# Mutations in a helical minibinder against tubulin-specific chaperone A

The starting design was a 67-residue minibinder made of two helices, modelled lying along the helical surface of tubulin-specific chaperone A from Coemansia. The target sequence may represent a single domain of that protein. Nothing was tested at the bench, so all structures and all effects on binding are computational predictions.

Target sequence: MRAESFECAVASQTMQQFKRQTEIDSLNEQTTGLQQKIRSSQNRQAKLRALLEDRRKAAPIEEQKAREWERNAQVVSQKSNEYRERLAELQSAVKESGAEERGLDYDQLKELDTRVEELRAAVDKKQNIYKGYEALPPDISLAYVKLEEAKVKLEQLRAECEHAVDAAFSTRK

Starting binder sequence: MRRLLREIERLRREVSRELRATERQAREAGRSPRRLRREFARLARDLRAILRGIDRLERVVKRMIRA

Here is the predicted structure of the unmutated complex.
């Protein structure tokens, strides 16, 4: 009874020591893991603080430029109104001078000018179409191949532009 | 009539200068809010419309001079 009791007591104490050491090891691992998470969080916070400081320094400069641009827009708007008034005054003066000095009907001449410019634009449009054909190779088969290659390249460029736009919107977040 | 033509040419030069400056500001405002970019683009369209009116007036005056 005493020998068996002594061996049971030693076994029990050894098991308790093993359990305590296992708990200490687990706590140390958890502490190390938490310390790594704290360091990682501190590094992210430092990066965010640096970004916020950069934007804090840039904001007053950006605001000053925005105010300058707003002032410039107001000046241009005022000048645009003044130019419209000066144009209207010159139109009236031309109409009056044409009637007095030349006996010419300003409105008729204005209508004729509009018609001439419409015809000139139509001619230019047709000439640009013919110039496009002149740039093509004489061989019709080669021209079809070049046209198909241009279509493929255009679609590739369109797709690349769409990708760049999507990427830009994704990084803005 | 020649005096009027000189005044038209003077106005053309002034508006052309302002248009080029406005277009430059529209490009430089790329970091600005979209509202400011749109405002400069609108102002540039206005100045182009004025230039078209000046061009038409100049053509009418030149025809009056030739008649």
């Amino acid at each position: 009874m005493r020998a068996e009791s002594f061996e049971c007591a030693v076994a029990s104490q050894t098991m308790q020591q093993f359990k305590r050491q296992t708990e200490i090891d687990s706590l140390n691992e958890q502490t190390t893991g938490l310390q790594q998470k704290i360091r990682s969080s501190q590094n992210r916070q430092a990066k965010l603080r640096a970004l916020l400081e950069d934007r804090r320094k840039a904001a007053p400069i950006e605001e000053q430029k925005a105010r300058e641009w707003e002032r410039n827009a107001q000046v241009v708007s005022q000048k645009s109104n003044e130019y419209r008034e000066r144009l209207a005054e010159l139109q009236s003066a031309v109409k009056e001078s044409g009637a007095e000095e030349r006996g010419l009907d300003y409105d008729q001449l204005k209508e004729l000018d509009t018609r001439v410019e419409e015809l000139r634009a139509a001619v230019d449009k047709k000439q640009n179409i013919y110039k496009g054909y002149e740039a093509l190779p004489p061989d019709i088969s080669l021209a079809y191949v070049k046209l198909e290659e241009a279509k493929v390249k255009l679609e590739q460029l369109r797709a690349e532009c769409e990708h760049a736009v999507d990427a830009a919107f994704s990084t803005r977040k | 009539m020649r005096r009027l033509l000189r005044e038209i040419e003077r106005l053309r030069r002034e508006v052309s200068r302002e248009l080029r400056a406005t277009e430059r500001q529209a490009r430089e405002a790329g970091r600005s809010p979209r509202r400011l970019r749109r405002e400069f683009a609108r102002l540039a369209r206005d100045l182009r419309a004025i230039l078209r009116g000046i061009d038409r007036l100049e053509r009418v005056v030149k025809r009056m001079i030739r008649a």

Both binder helices followed the stretch of target running from A66 to G98. The first presented L4, L11 and V15 to nonpolar side chains, while its E14 and E18 paired with target R86 and K79. The second ran from binder L36 and F40, beside target W69, to binder L57, V60 and M64, around target Y106. Arginines near the binder's C terminus faced target K110, D113 and E117. Each candidate was built from the running best and compared with it.

## M64L

The mutation M64L replaced a methionine late in the binder's second helix that nestled among target V94, G98, L104, Y106 and L109. The binder with M64L was predicted to underperform the running best, and the starting design was kept.

The complex could not be placed reliably, so no contacts could be assigned to the leucine. One possible reason is that the site suits a long, flexible, unbranched side chain, which leucine cannot imitate despite being similarly hydrophobic.

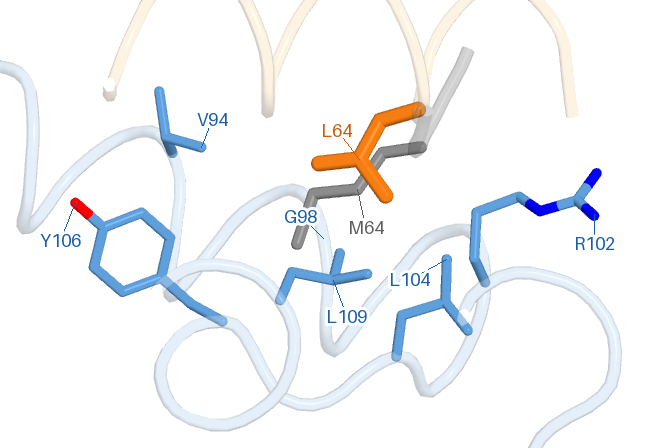
M64L beside target V94, G98, L104, Y106 and L109, with the old side chain in gray, the new one in orange and target residues in blue. Only one of the repeated predictions is pictured each time, with dashes for its possible hydrogen bonds; the text follows the consensus of the predictions, so the two can differ.

## L57M

Binder L57, about two turns earlier in the same helix, rested against target L90, Q91, V94 and Y106. The L57M variant was computed to be the weaker binder, and leucine stayed.

Again the binding arrangement was too uncertain to interpret. Leucine's compact, branched shape may fill this spot better than a more mobile methionine, though no contacts were available to support that reading.

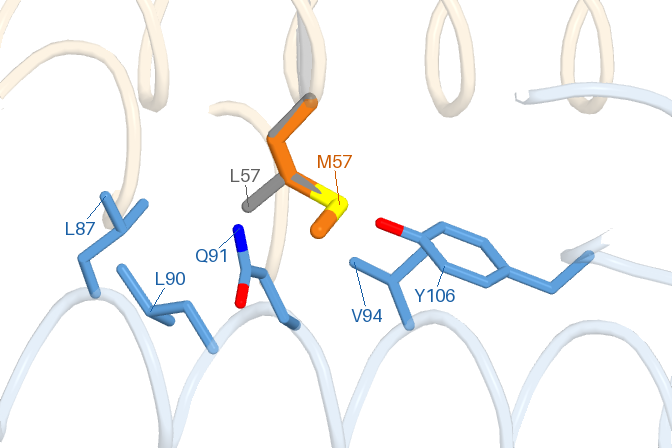
L57M near target L87, L90, Q91, V94 and Y106, with the variant superimposed on the earlier design's pose.

## L11F

In the binder's first helix, L11 lay against target Y83, R86 and L87. With L11F, predicted affinity increased relative to the running best, and the mutation was carried forward.

Phenylalanine kept those partners and extended to target L90. Binder E14 also gained a hydrogen bond to target Y83, while binder I54 lost touch with target L87. The ring's broader coverage probably helped, although the neighbouring adjustments may have contributed as well.

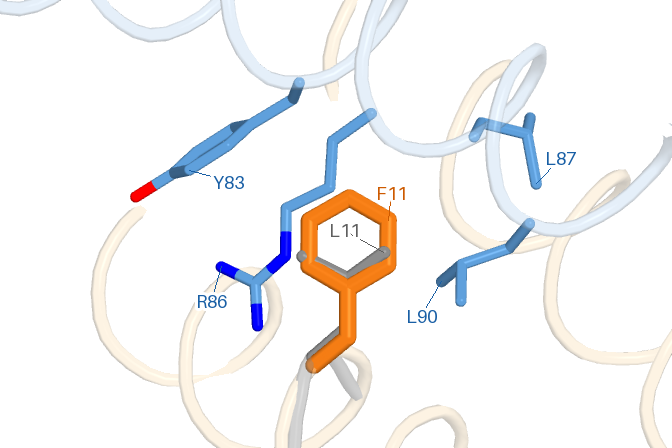
L11F among target Y83, R86, L87 and L90, with the earlier binder superimposed on the variant's pose.

## L43N

Binder L43, in the second helix, touched target A73, V76 and S77. The binder with L43N was predicted to outbind the running best, and the asparagine joined F11 in subsequent candidates.

N43 hydrogen-bonded to the backbone of target A73 and stayed against V76. Elsewhere, binder E18 reached target V76, while binder E7, Q25 and L47 drew away from target L90, N72 and S80, respectively. The small alanine side chain likely leaves the target backbone accessible, allowing a short amide to make a directed bond that leucine cannot.

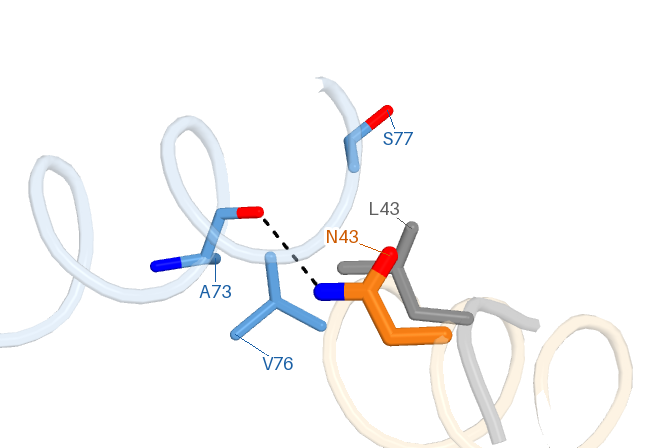
L43N opposite target A73, V76 and S77.

## I50L

Binder I50 sat midway along the second helix, against target S80, Y83 and R84. The I50L variant was modelled as neither stronger nor weaker, and it was not adopted.

Leucine met the same target residues. The site apparently accepted a nonpolar side chain of this size with either branching pattern.

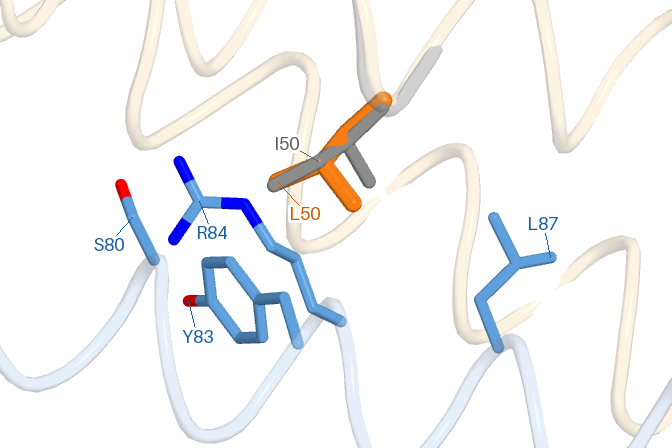
I50L beside target S80, Y83, R84 and L87.

## F40Y

In the running best, the ring of binder F40 leaned on target W69 and A73. With F40Y, expected affinity matched that of the running best, so phenylalanine remained.

Tyrosine preserved the ring contacts and added a hydrogen bond to the backbone of target W69. That bond may only have repaid the cost of taking the hydroxyl out of water.

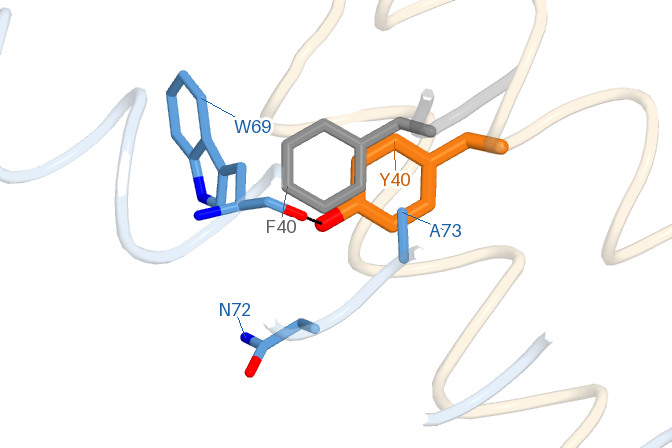
F40Y next to target W69, N72 and A73.

## R56Q

Binder R56, in the second helix, lay against target K110, bringing like charges close together. The binder with R56Q was computed to outbind the running best, and glutamine was retained alongside F11 and N43.

Q56 remained against target K110 and formed hydrogen bonds with its backbone and with target D113 and T114. Binder R63 lost some of its side-chain packing against target D113. The gain plausibly came from removing repulsion while supplying an amide able to both donate and accept hydrogen bonds, but this candidate could not separate those effects.

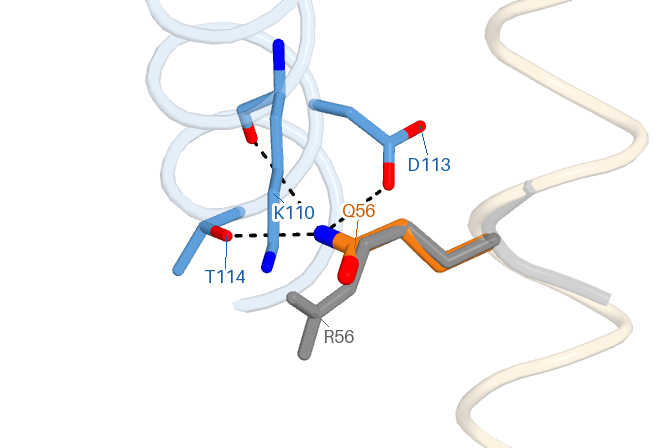
R56Q facing target K110, D113 and T114.

## G53A

Binder G53, within the second helix, only grazed target L87. The G53A variant was predicted to be neither the stronger nor the weaker binder, and glycine was kept.

The added methyl group settled against target L87, while binder R63 lost contact with target C161. Alanine generally favors helices more than glycine does, but neither that tendency nor the small new contact produced an evident benefit.

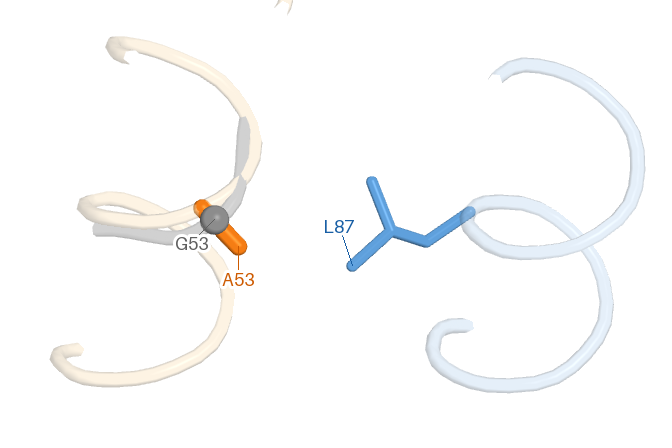
G53A beside target L87.

## P33N

Binder P33, in the loop joining the helices, had no persistent contact with the target. With P33N, modelled affinity was level with the running best, which stayed unchanged.

Asparagine likewise found no steady partner, consistent with a position outside the interface. Binder Q25 gained a hydrogen bond to target N72 and binder F40 came against the same residue, without an apparent net effect.

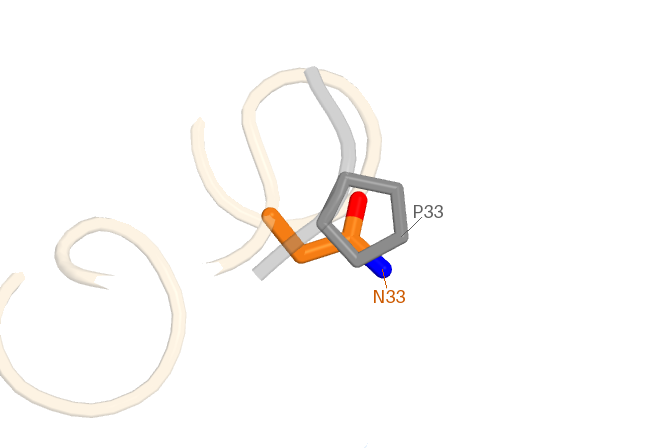
P33N, with no target residue near enough to be drawn.

## V60I

Binder V60, in the second helix, contacted target Y106 and L109. The binder with V60I was predicted to match the running best, and the mutation was set aside.

Isoleucine kept both partners and also reached target K110. Valine probably already covered the useful nonpolar surface, leaving little for an extra carbon to add.

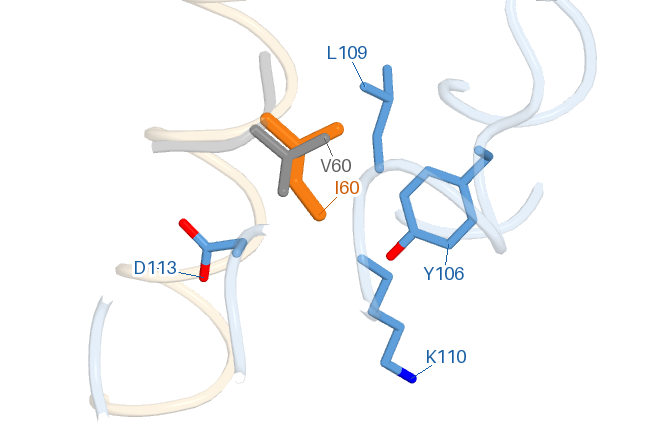
V60I near target Y106, L109, K110 and D113.

## A67S

A67, the binder's C-terminal residue, brushed target D166 and F169 in the running best. The A67S variant was computed to bind about as well, and alanine remained.

Serine rested against target F169, with no hydrogen bond evident. A chain end is often mobile and exposed to water, which may explain its indifference to this small change.

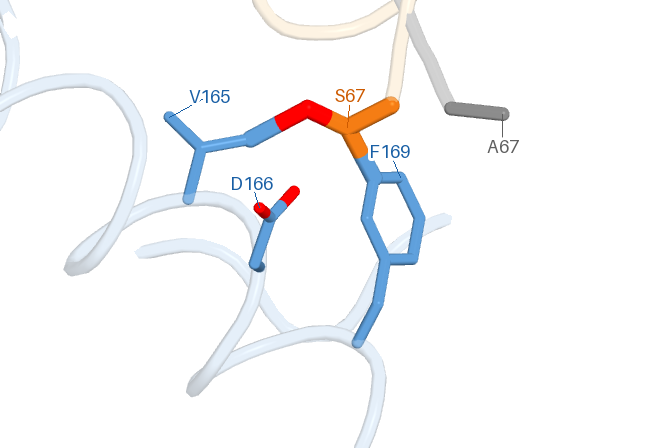
A67S near target V165, D166 and F169.

## I8V

Binder I8, in the first helix, made only glancing contact with target L90 and V94. With I8V, expected affinity matched the running best, and isoleucine was kept.

Valine still skimmed target L90 but no longer reached V94, and binder R63 lost its contact with target C161. Position 8 seemed too peripheral for a slightly shorter side chain to matter.

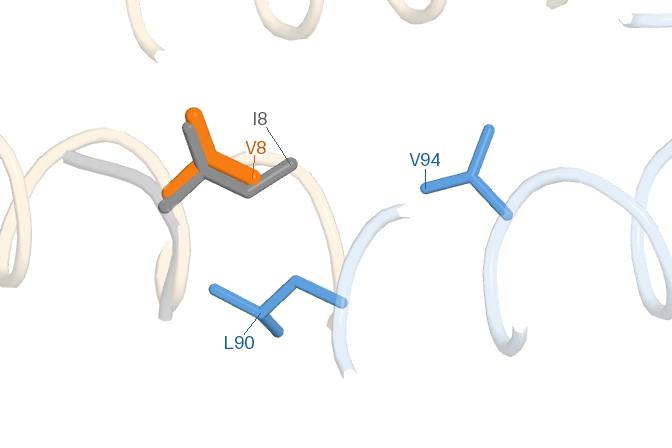
I8V beside target L90 and V94.

## E18L

Binder E18, in the first helix, formed a salt bridge with target K79 and lay against Y83. The binder with E18L was predicted to perform on a par with the running best, so glutamate stayed.

Leucine gave up the charge pair and made nonpolar contact with target V76, K79 and Y83. Because lysine offers a hydrocarbon stem as well as a charged tip, this may have been an even exchange between different ways of engaging it.

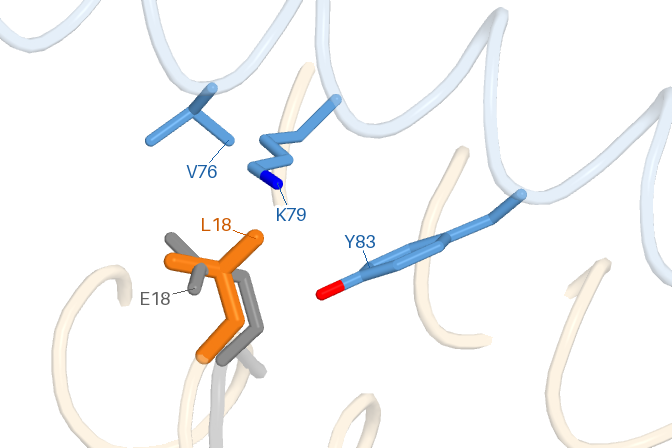
E18L opposite target V76, K79 and Y83.

## R63M

Near the end of the second helix, binder R63 formed a salt bridge with target D113 and touched C161. The R63M variant was modelled as neither stronger nor weaker, and it was not carried forward.

Methionine lay against target D113 and F169 without the charge pairing. The salt bridge probably contributed little, perhaps because binder Q56 and R59 also engaged target D113.

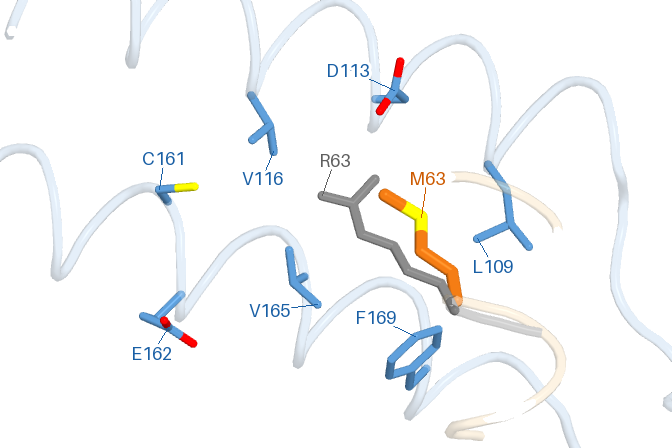
R63M near target L109, D113, V116, C161 and F169.

## F11D

The mutation F11D put a short, acidic side chain in place of the binder ring that covered target Y83, R86, L87 and L90. Predicted affinity matched that of the running best, and phenylalanine was retained.

Aspartate exchanged the ring's contacts for a salt bridge with target R86. Binder I54 regained target L87, whereas binder D46 lost its salt bridge with target R84, binder I50 also left R84, and binder R63 left target C161. Position 11 could apparently be served by either broad packing or charge pairing, although the contacts do not fully explain why so much loss was tolerated.

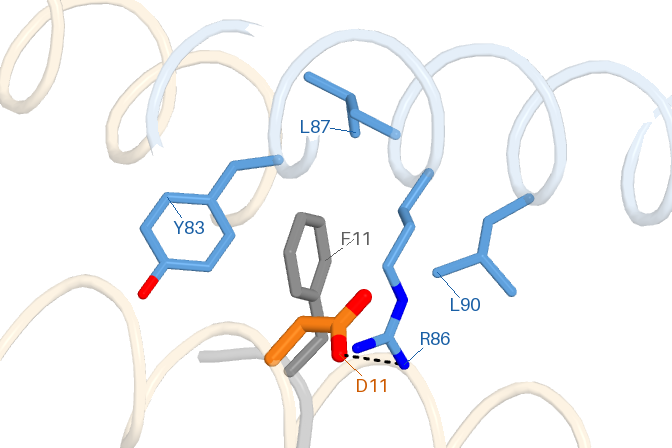
F11D among target Y83, R86, L87 and L90.

## R63V

The mutation R63V shortened the binder arginine that paired with target D113 and contacted C161. This binder was computed to match the running best, and arginine remained.

Valine only just reached target L109, while binder L36 gained contact with target A66 and binder Q56 moved against target D113. Together with R63M, this suggested that neither charge nor length was essential at position 63.

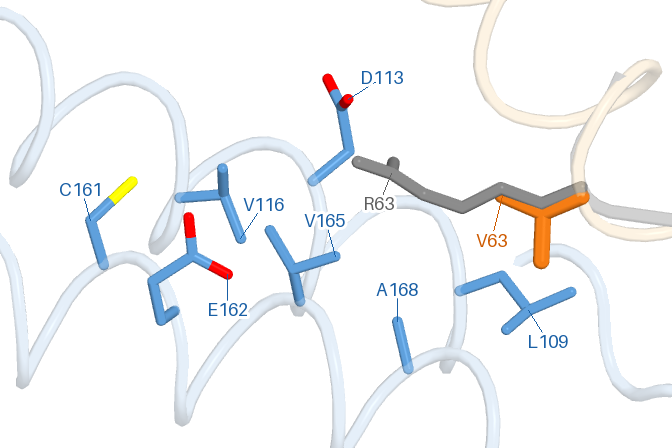
R63V near target L109, D113, V116, C161 and V165.

## M64Y

The mutation M64Y introduced an aromatic ring where the binder's methionine sat among target V94, G98, L104, Y106 and L109. The variant was predicted to be much the weaker binder, and methionine was kept.

The binder shifted on the target. Tyrosine lay outside the original site, touching target A99 and R102 and hydrogen-bonding to R102. Binder Q56 also lost its hold on target K110 and its hydrogen bond to D113. The rigid ring probably could not fit where methionine had, which together with M64L pointed to a site selective for shape.

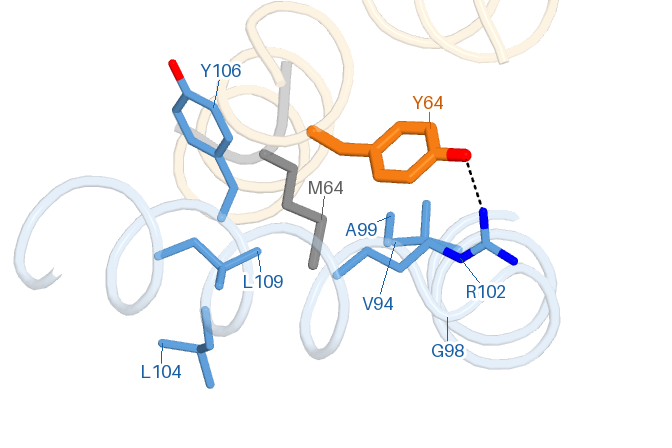
M64Y near target V94, G98, A99, R102, L104, Y106 and L109.

## The resulting design and the target's preferences

The best design overall combined L11F, L43N and R56Q. It was predicted to bind far better than the starting design, and its interface was modelled with confidence.

Final binder sequence: MRRLLREIERFRREVSRELRATERQAREAGRSPRRLRREFARNARDLRAILRGIDQLERVVKRMIRA

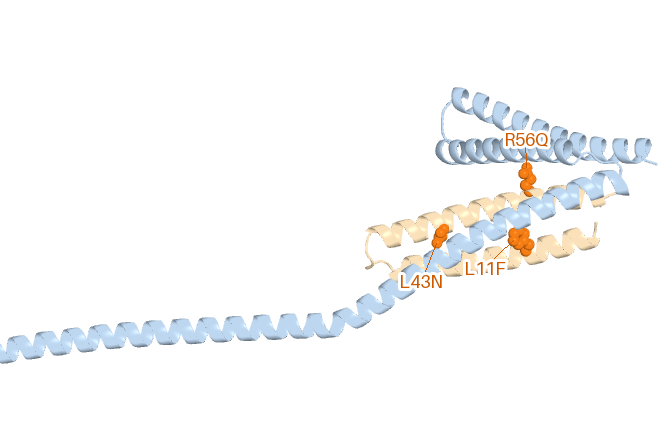
The whole final complex, with the target in pale blue, the binder in pale orange and side chains that differ from the start as orange spheres.

The predictions favored a long, largely nonpolar interface, most sensitive to change around target V94 and Y106. There they preferred leucine at binder position 57 and methionine at 64, with valine or isoleucine at 60. Along the rest of the site, they favored phenylalanine over leucine at binder position 11, facing target Y83 to L90, though aspartate paired with target R86 did about as well as phenylalanine. Isoleucine or leucine served at binder position 50, and either tested aromatic ring at 40, beside target W69.

Neutral amides were favored where they could reach the target backbone: asparagine at binder position 43, opposite target A73, and glutamine at 56, opposite target K110, D113 and T114. Binder positions 8, 18, 33, 53, 63 and 67 tolerated the substitutions tried, and an added contact alone often brought no predicted gain. The changes to avoid, according to the predictions, were a positive charge at binder position 56 beside target K110, methionine at 57, and leucine or especially tyrosine at 64.